Interviewer: How does a small helical binder cover a surface where acidic side chains, which favor water or a positive partner, lie beside exposed hydrophobic ones? That is the problem on proteasome subunit alpha type-4-like from Psyllidae.

The target sequence, possibly one domain of the protein, is: IQVSLAEKAVRCSRTVMGLKSENGILLICSLDEAQRHSMNRVIQISGNMIAAGTGFPGDILFLMNKAHIIADKYKLNFQQDMPLDEFVEEMADLISLNTILKSARPYRACLIVAGWDVSAGYQVYVINPDGQSSKWSAVAIGKDAVSCKSQHEKQVHTIQNMSLNMAKKLGVDIYLNTVSKDVNSMDMVWLKSVDNNIQVTRVSP

The starting minibinder, 68 residues long, is: DRFDRLFDRAMRRNGLSGLSPERRAFMRRRMRRFYRRQAGRSPSPAVPFRAFEAALRRTRALIEELAQ

A model of the two together, with the target as the first chain:
Amino acid sequence: IQVSLAEKAVRCSRTVMGLKSENGILLICSLDEAQRHSMNRVIQISGNMIAAGTGFPGDILFLMNKAHIIADKYKLNFQQDMPLDEFVEEMADLISLNTILKSARPYRACLIVAGWDVSAGYQVYVINPDGQSSKWSAVAIGKDAVSCKSQHEKQVHTIQNMSLNMAKKLGVDIYLNTVSKDVNSMDMVWLKSVDNNIQVTRVSP
Amino acid sequence: DRFDRLFDRAMRRNGLSGLSPERRAFMRRRMRRFYRRQAGRSPSPAVPFRAFEAALRRTRALIEELAQ
């Protein structure tokens, strides 16, 4: 019952999209002017991972602080960036504990975490308030998730075989048709690996 | 299998046999991931019990911290 309230809070919150391509990943989130410098933007967690969340801002801030701590500790201990799949499993465990402990409430937040891993390549994950995670080629969370999913389904053949630049064009088109006609409301960040050097860039429509 | 024997031994040694099914399942899932990752990172054929038990205690500490 508490998980259903958390899921409702997410469905009432701003939209975040994630798109995987053959040569990069892209996150897009919807911001108003008051949010352009907040943790509601796409953030870089570590050299190989970017993320964005939607839901209750306090829960997102808490989870993003934990995300940085987890990734930083791994890098300190192993002198390399935390693998994306291991990171997602750790965050999912943290989130799931709040659903199994009687004295805790579920976090009212949903996260998209995306990045590069040498063994798995580019991946986009969603971590839900119940602590379950999933991989996607294209995904949206928040109030426009259903509309965005409908557009992803219309473009399934494009999504399966697209470059990062094609993903950007598709993502912007879907955003303008489903989220907001205001191009200035989007915060868009991509991550790509060039010669084993990971580049994280905030990009324009 | 070997994981199940290590897990049951570590749970008994640390007084955790009476956990709720949900907490036990969480412990087991997390310990199985630890076990798999250690086997995949090491040319050694076996995860040492002391390392397994230390990871189990860290997992228990996480649950206890959140239960407070």
């Amino acid at each position: 019952i508490q998980v259903s309230l958390a899921e409702k809070a997410v469905r009432c919150s701003r939209t975040v999209m994630g798109l995987k391509s053959e040569n990069g990943i892209l996150l897009i989130c919807s911001l108003d002017e008051a949010q352009r410098h907040s943790m509601n933007r796409v953030i870089q967690i570590s050299g190989n991972m970017i993320a964005a969340g939607t839901g209750f801002p306090g829960d997102i801030l808490f989870l993003m602080n934990k995300a940085h701590i987890i990734a930083d500790k791994y890098k300190l201990n192993f002198q390399q960036d935390m693998p994306l799949d291991e990171f997602v499993e750790e965050m999912a465990d943290l989130i799931s504990l709040n659903t199994i402990l009687k004295s805790a409430r579920p976090y009212r937040a949903c996260l998209i975490v995306a990045g590069w891993d040498v063994s798995a390549g580019y991946q986009v994950y969603v971590i839900n308030p119940d602590g379950q995670s999933s991989k996607w080629s294209a995904v949206a969370i928040g109030k426009d998730a259903v509309s965005c999913k409908s557009q992803h389904e219309k473009q399934v053949h494009t999504i399966q075989n697209m470059s990062l630049n094609m993903a950007k064009k598709l993502g912007v088109d879907i955003y303008l048709n489903t989220v907001s006609k205001d191009v200035n409301s989007m915060d868009m960040v991509w991550l790509k690996s060039v010669d084993n050097n990971i580049q994280v860039t905030r990009v324009s429509p | 299998d070997r994981f199940d024997r290590l897990f049951d031994r570590a749970m008994r040694r640390n007084g955790l046999s009476g956990l709720s099914p949900e907490r036990r399942a969480f412990m087991r899932r997390r310990m199985r991931r630890f076990y798999r990752r250690q086997a995949g990172r090491s040319p050694s054929p076996a995860v040492p019990f002391r390392a397994f038990e230390a990871a189990l205690r860290r997992t228990r500490a996480l649950i206890e911290e959140l239960a407070q």

Designer: Arginines on the binder's second helix face target E86, E89, E90 and D93, while hydrophobic residues on its second and third helices meet target L97, I100 and L101. All structures and binding effects here are computed, and none has been checked by experiment.

Interviewer: Binder A55, on the third helix, has no steady contact with the target. What does A55R do?

Designer: Predicted binding is weaker, so the starting design remains the parent sequence, the one each mutation is built on and compared with. The complex cannot be modeled reliably, leaving no contacts to explain the loss.

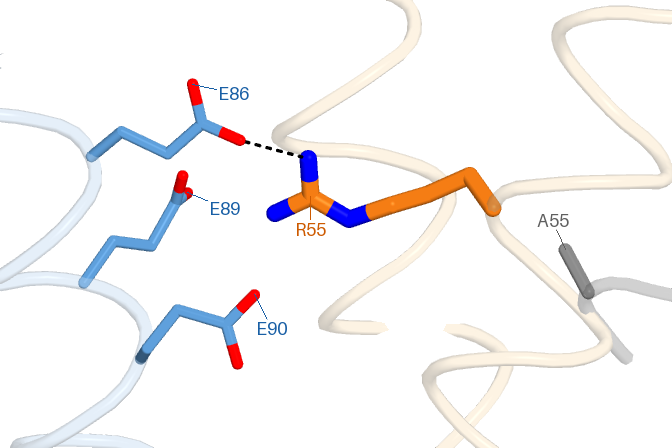
A55R near target E86, E89 and E90, with the old side chain gray, the new one orange and target residues blue. Dashes in these pictures mark polar contacts in a single prediction; only those that persist from model to model count as bonds in the text.

Interviewer: What about F26W? That second-helix phenylalanine rests against target D93, L97 and I100.

Designer: Predicted binding is about the same, and the mutation is not kept. Tryptophan holds those contacts and adds hydrogen bonds to target S96 and the D93 backbone. Binder E22 and I63 gain packing, but binder L62 leaves target L97, so the changes may offset one another.

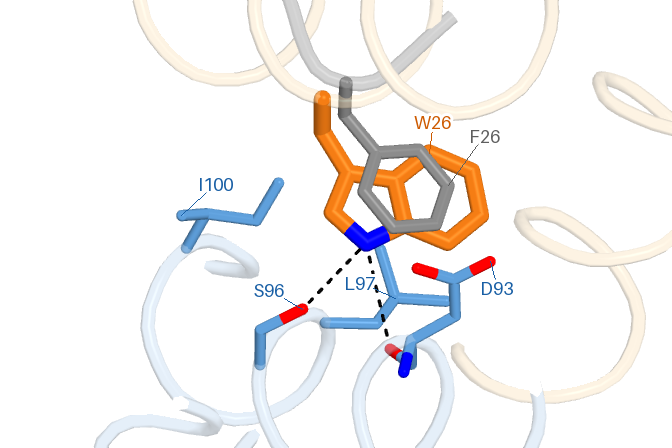
F26W with target D93, S96, L97 and I100.

Interviewer: E22K reverses a charge on the second helix, where the glutamate only grazes target I100.

Designer: The design is expected to bind about as well, and the parent sequence stays. Lysine lies against I100 but forms no salt bridge, which may be why the reversal matters little.

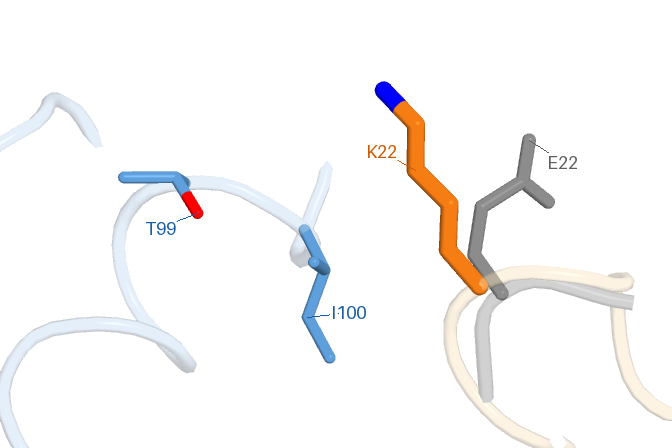
E22K beside target T99 and I100.

Interviewer: Take R37Y+L66N+A67T. R37 pairs with target E86 and E89, L66 touches target L97 and L101, and the A67 backbone hydrogen-bonds to target S103.

Designer: This design is predicted to bind more weakly and is set aside, with no dependable placement on the target. Removing a positive charge and a hydrophobic contact could both hurt, but the mutations cannot be judged separately.

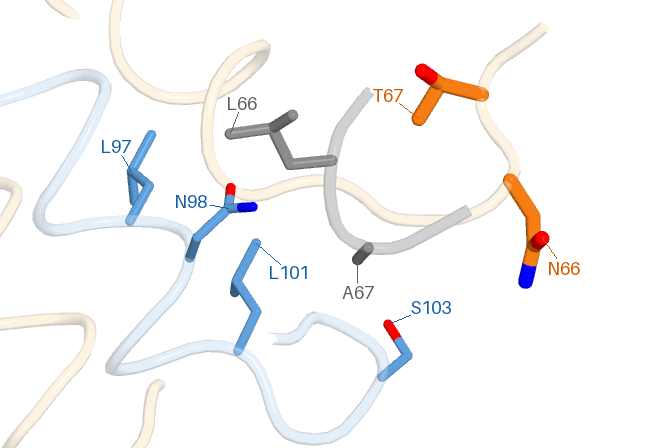
L66N+A67T laid onto the earlier design's pose, near target L97, N98, L101 and S103.

Interviewer: And F26W+R50A+I63V? F26 sits on target D93, L97 and I100. On the third helix, R50 has no lasting contact and I63 just brushes target L97 and L101.

Designer: Predicted binding is stronger, and this becomes the parent sequence. W26 again hydrogen-bonds to target S96 and the D93 backbone, V63 settles against L97, and A50 stays out of contact. Binder R23 reaches target L101 and binder E65 pairs with target K66, while binder R37 loses its bridge to E86 and binder L62 leaves L97. Since F26W alone changes little, the gain probably needs one or both of its companions.

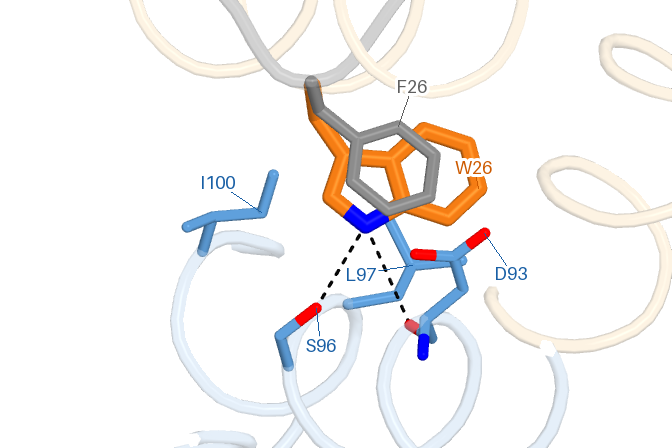
F26W from the combined design, with target D93, S96, L97 and I100.

Interviewer: Binder L66, near the end of the third helix, now touches target L94 and L97. How does L66T fare?

Designer: It is predicted to bind far more tightly and is carried forward. Threonine contacts target L97 and L101. A shorter, branched side chain may fit this edge of the hydrophobic patch better, though that modest shift does not explain so large a gain.

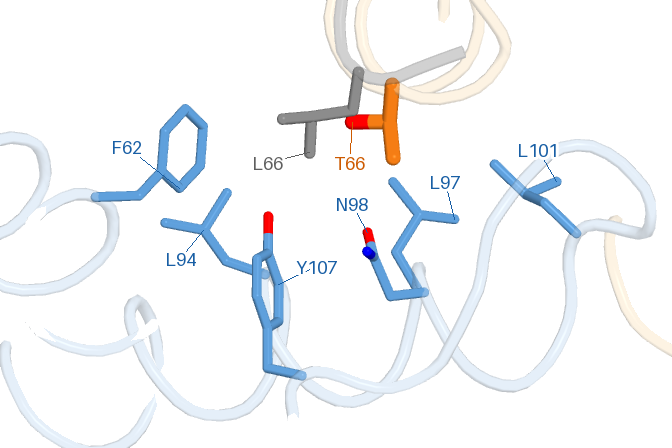
L66T among target F62, L94, L97, N98, L101 and Y107.

Interviewer: What does A55R do in this parent sequence, where A55 still lacks a steady partner?

Designer: The design is expected to be a much weaker binder, so alanine stays. Again no trustworthy complex emerges. Arginine may be too bulky here, despite the acidic target surface nearby.

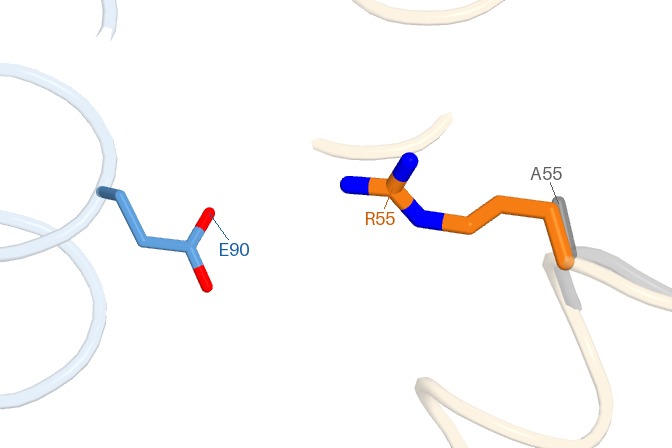
A55R laid onto the earlier design's pose, near target E90.

Interviewer: R30L changes a second-helix arginine that forms salt bridges with target E90 and D93.

Designer: Predicted binding is far weaker, and R30 is retained. The binder's position becomes uncertain. Leucine cannot pair with carboxylates, and would probably shield them from water without offering anything in return.

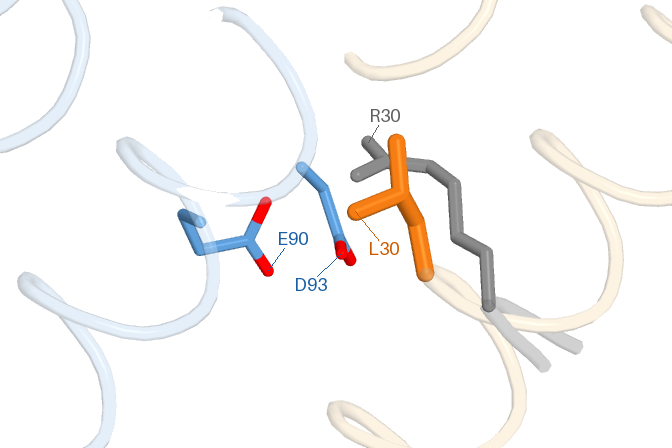
R30L facing target E90 and D93.

Interviewer: How about E22D+E65R? E22 skims target I100, and E65, on the third helix, pairs with target K66.

Designer: That pair is predicted to bind much more weakly and is dropped. D22 touches I100, but R65 finds no stable partner, and binder L62 and V63 lose their hold on target L94 and L97. Placing a positive charge near the target's lysine is a likely cause, though the aspartate may contribute.

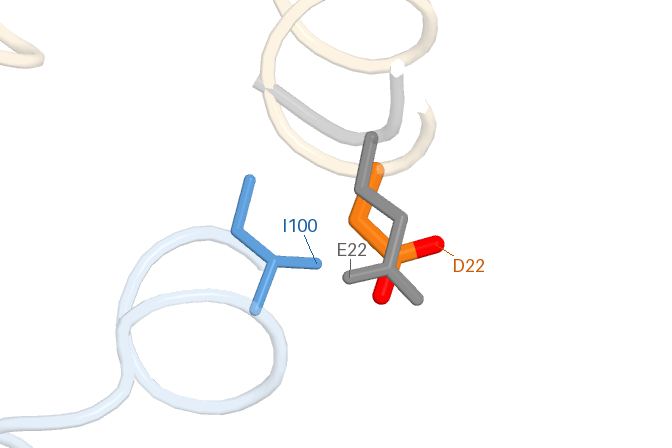
E22D beside target I100.

Interviewer: Consider R33N+L62I+A67Y. R33 bridges to target E89 and D93, L62 lies on target L94, and the A67 backbone bonds to target S103.

Designer: A far weaker binder is expected, so the parent sequence stands. No reliable arrangement shows the new contacts. Asparagine lacks arginine's charge and reach, but altered branching at binder position 62 or the bulky tyrosine could also be responsible.

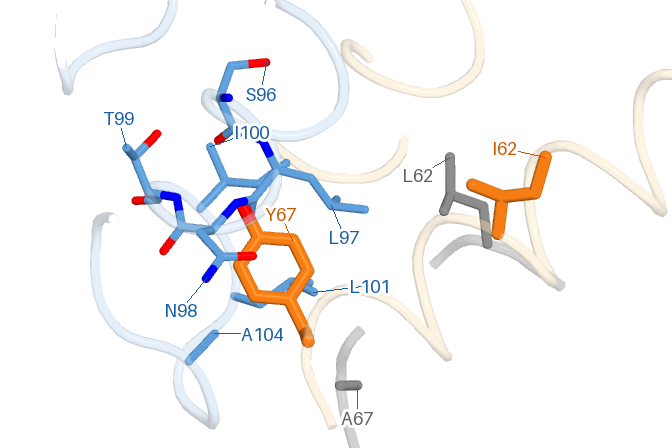
L62I+A67Y laid onto the earlier design's pose, with target residues including L97, I100, L101 and A104.

Interviewer: What happens with W26F+R37N+L62F? W26 has its packing and hydrogen bonds around target D93 and S96, R37 touches target E86 and pairs with E89, and L62 meets target L94.

Designer: Predicted binding is much weaker, and none is kept. F26 preserves the packing without the hydrogen bonds, N37 loses contact, and binder E65 parts from target K66. F62 covers target L94 and L97, and binder R30 and R41 gain packing, but this apparently cannot replace the lost polar interactions.

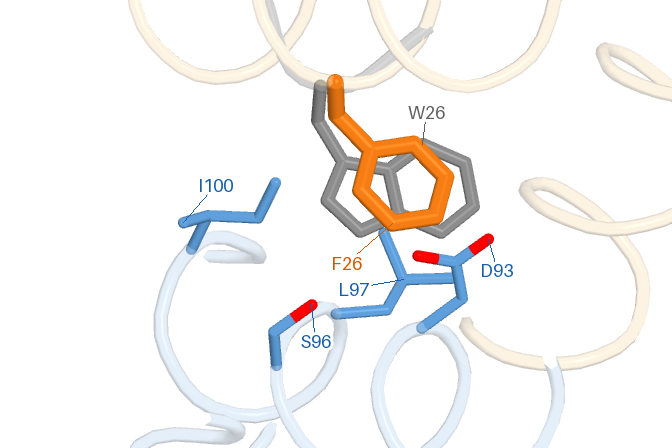
W26F with target D93, S96, L97 and I100.

Interviewer: R29, on the second helix, makes no consistent contact with the target. What of R29D?

Designer: It is predicted to bind far more weakly and is discarded. With no credible model of the complex, contacts cannot say why. Aspartate might be repelled by the acidic target, or might destabilize the binder, since it is a poor helix former.

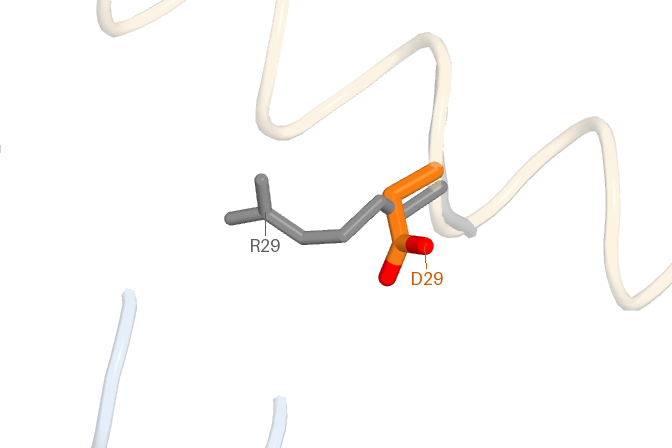
R29D, with no target residue close enough to be drawn.

Interviewer: R23M+R30K+R41V replaces arginines along the second helix. R23 touches target L101, R30 pairs with target E90 and D93, and R41 with target E86.

Designer: Predicted binding is essentially unchanged, and so the parent sequence stays. M23 lies on target L97 and I100, V41 on target F78, and K30 keeps the E90 bridge while touching D93. Binder R29 now pairs with D93 and binder R33 with E90, although binder R37 and L62 lose contacts. Lysine's charge and the neighboring arginines seem to compensate.

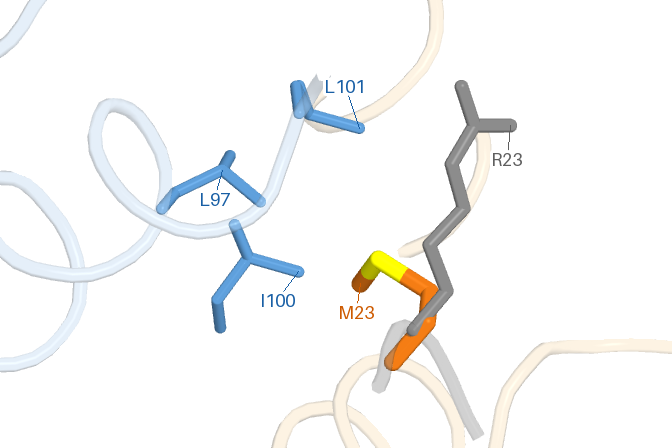
R23M near target L97, I100 and L101.

Interviewer: And R30Y+R33H+E65G? These residues form salt bridges: R30 with target E90 and D93, R33 with target E89 and D93, and E65 with target K66.

Designer: The design is expected to be a much weaker binder and is not adopted. Its placement is unresolved. Removing charge pairs from both helices is a plausible cause, though no single mutation can be blamed.

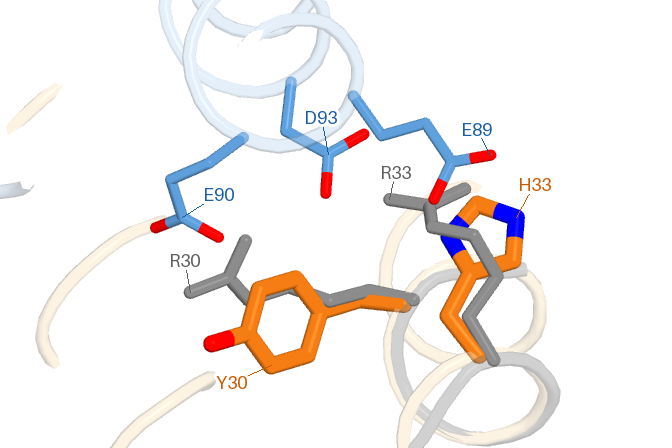
R30Y+R33H laid onto the earlier design's pose, facing target E89, E90 and D93.

Interviewer: In R30Q+V63I, the old arginine pairs with target E90 and D93, and the old valine rests on target L97. What follows?

Designer: Predicted binding is far weaker, so both old residues stay. Q30 touches and hydrogen-bonds to D93 without the salt bridges, and I63 only grazes target L97 and L101. Binder W26 loses its bond to target S96 and its packing on D93, despite gains at binder E22, R29 and R33. Together with the leucine, tyrosine and lysine designs, this suggests that position 30 needs a positive charge.

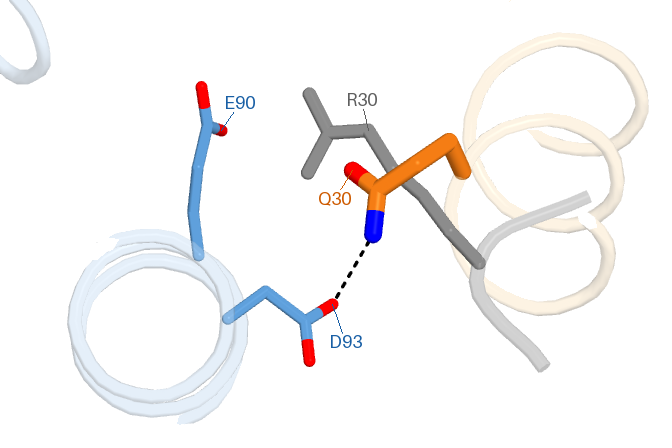
R30Q facing target E90 and D93.

Interviewer: What about R23V+E53N? R23 leans on target L101, while E53, on the third helix, has no regular target partner.

Designer: This design is predicted to bind more tightly and becomes the parent sequence. V23 scarcely reaches target I100 and L101, and N53 stays out of contact, so the contacts do not explain the gain. Either mutation might act through the binder's own structure.

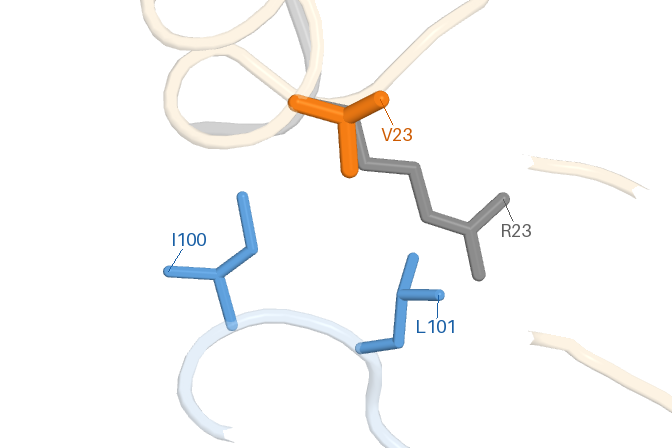
R23V near target I100 and L101.

Interviewer: F52A removes a third-helix ring that has no steady contact with the target.

Designer: Predicted binding is weaker, and F52 stays. Alanine makes no contact either, but binder L62 slips off target L94. The ring may support the fold that holds this helix in place.

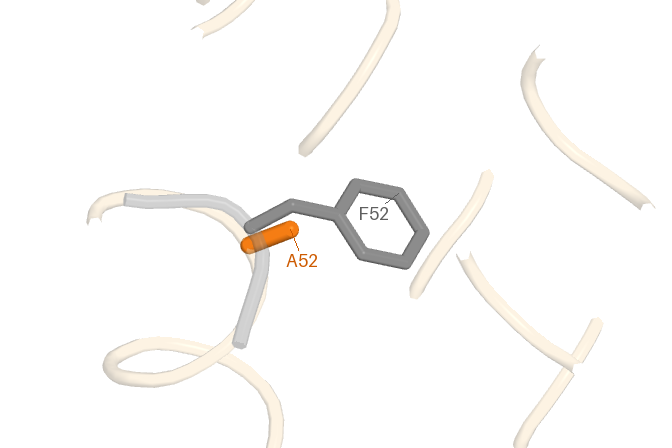
F52A, with no target residue close enough to be drawn.

Interviewer: Which design comes out best overall?

Designer: The one carrying R23V+F26W+R50A+E53N+I63V+L66T. It is predicted to bind far more tightly than the start, with a confidently modeled interface.

Its sequence is: DRFDRLFDRAMRRNGLSGLSPEVRAWMRRRMRRFYRRQAGRSPSPAVPFAAFNAALRRTRALVEETAQ

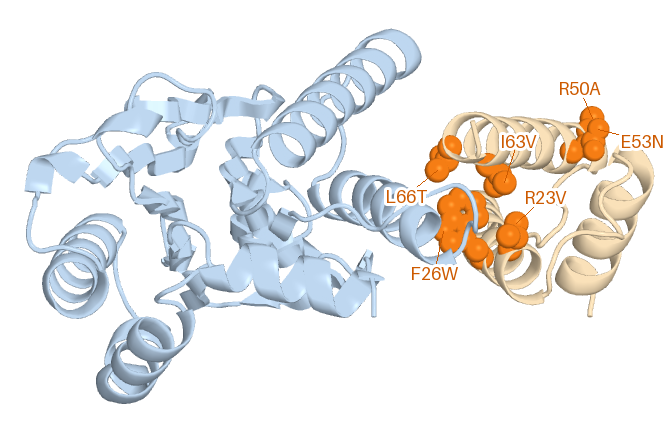
The whole final complex, with the target pale blue, the binder pale orange and side chains that differ from the start as orange spheres.

Interviewer: So what does this target want from a binder?

Designer: The predictions favor long, positive side chains at binder positions 30, 33 and 37, facing target E86, E89, E90 and D93, with the clearest evidence at 30. They also favor a negative charge at binder 65, opposite target K66.

Over target L94, L97, I100 and L101, the preferred design places binder W26, which also hydrogen-bonds, and the smaller L62, V63 and T66, while its A67 backbone meets target S103. Of these, only threonine at 66 shows a predicted gain as a single mutation.

The predictions argue against neutralizing binder position 30, removing several salt bridges without compensation, or putting arginine at 55. They also disfavor aspartate at 29 and alanine at 52, so a position without steady target contact is not necessarily free to change.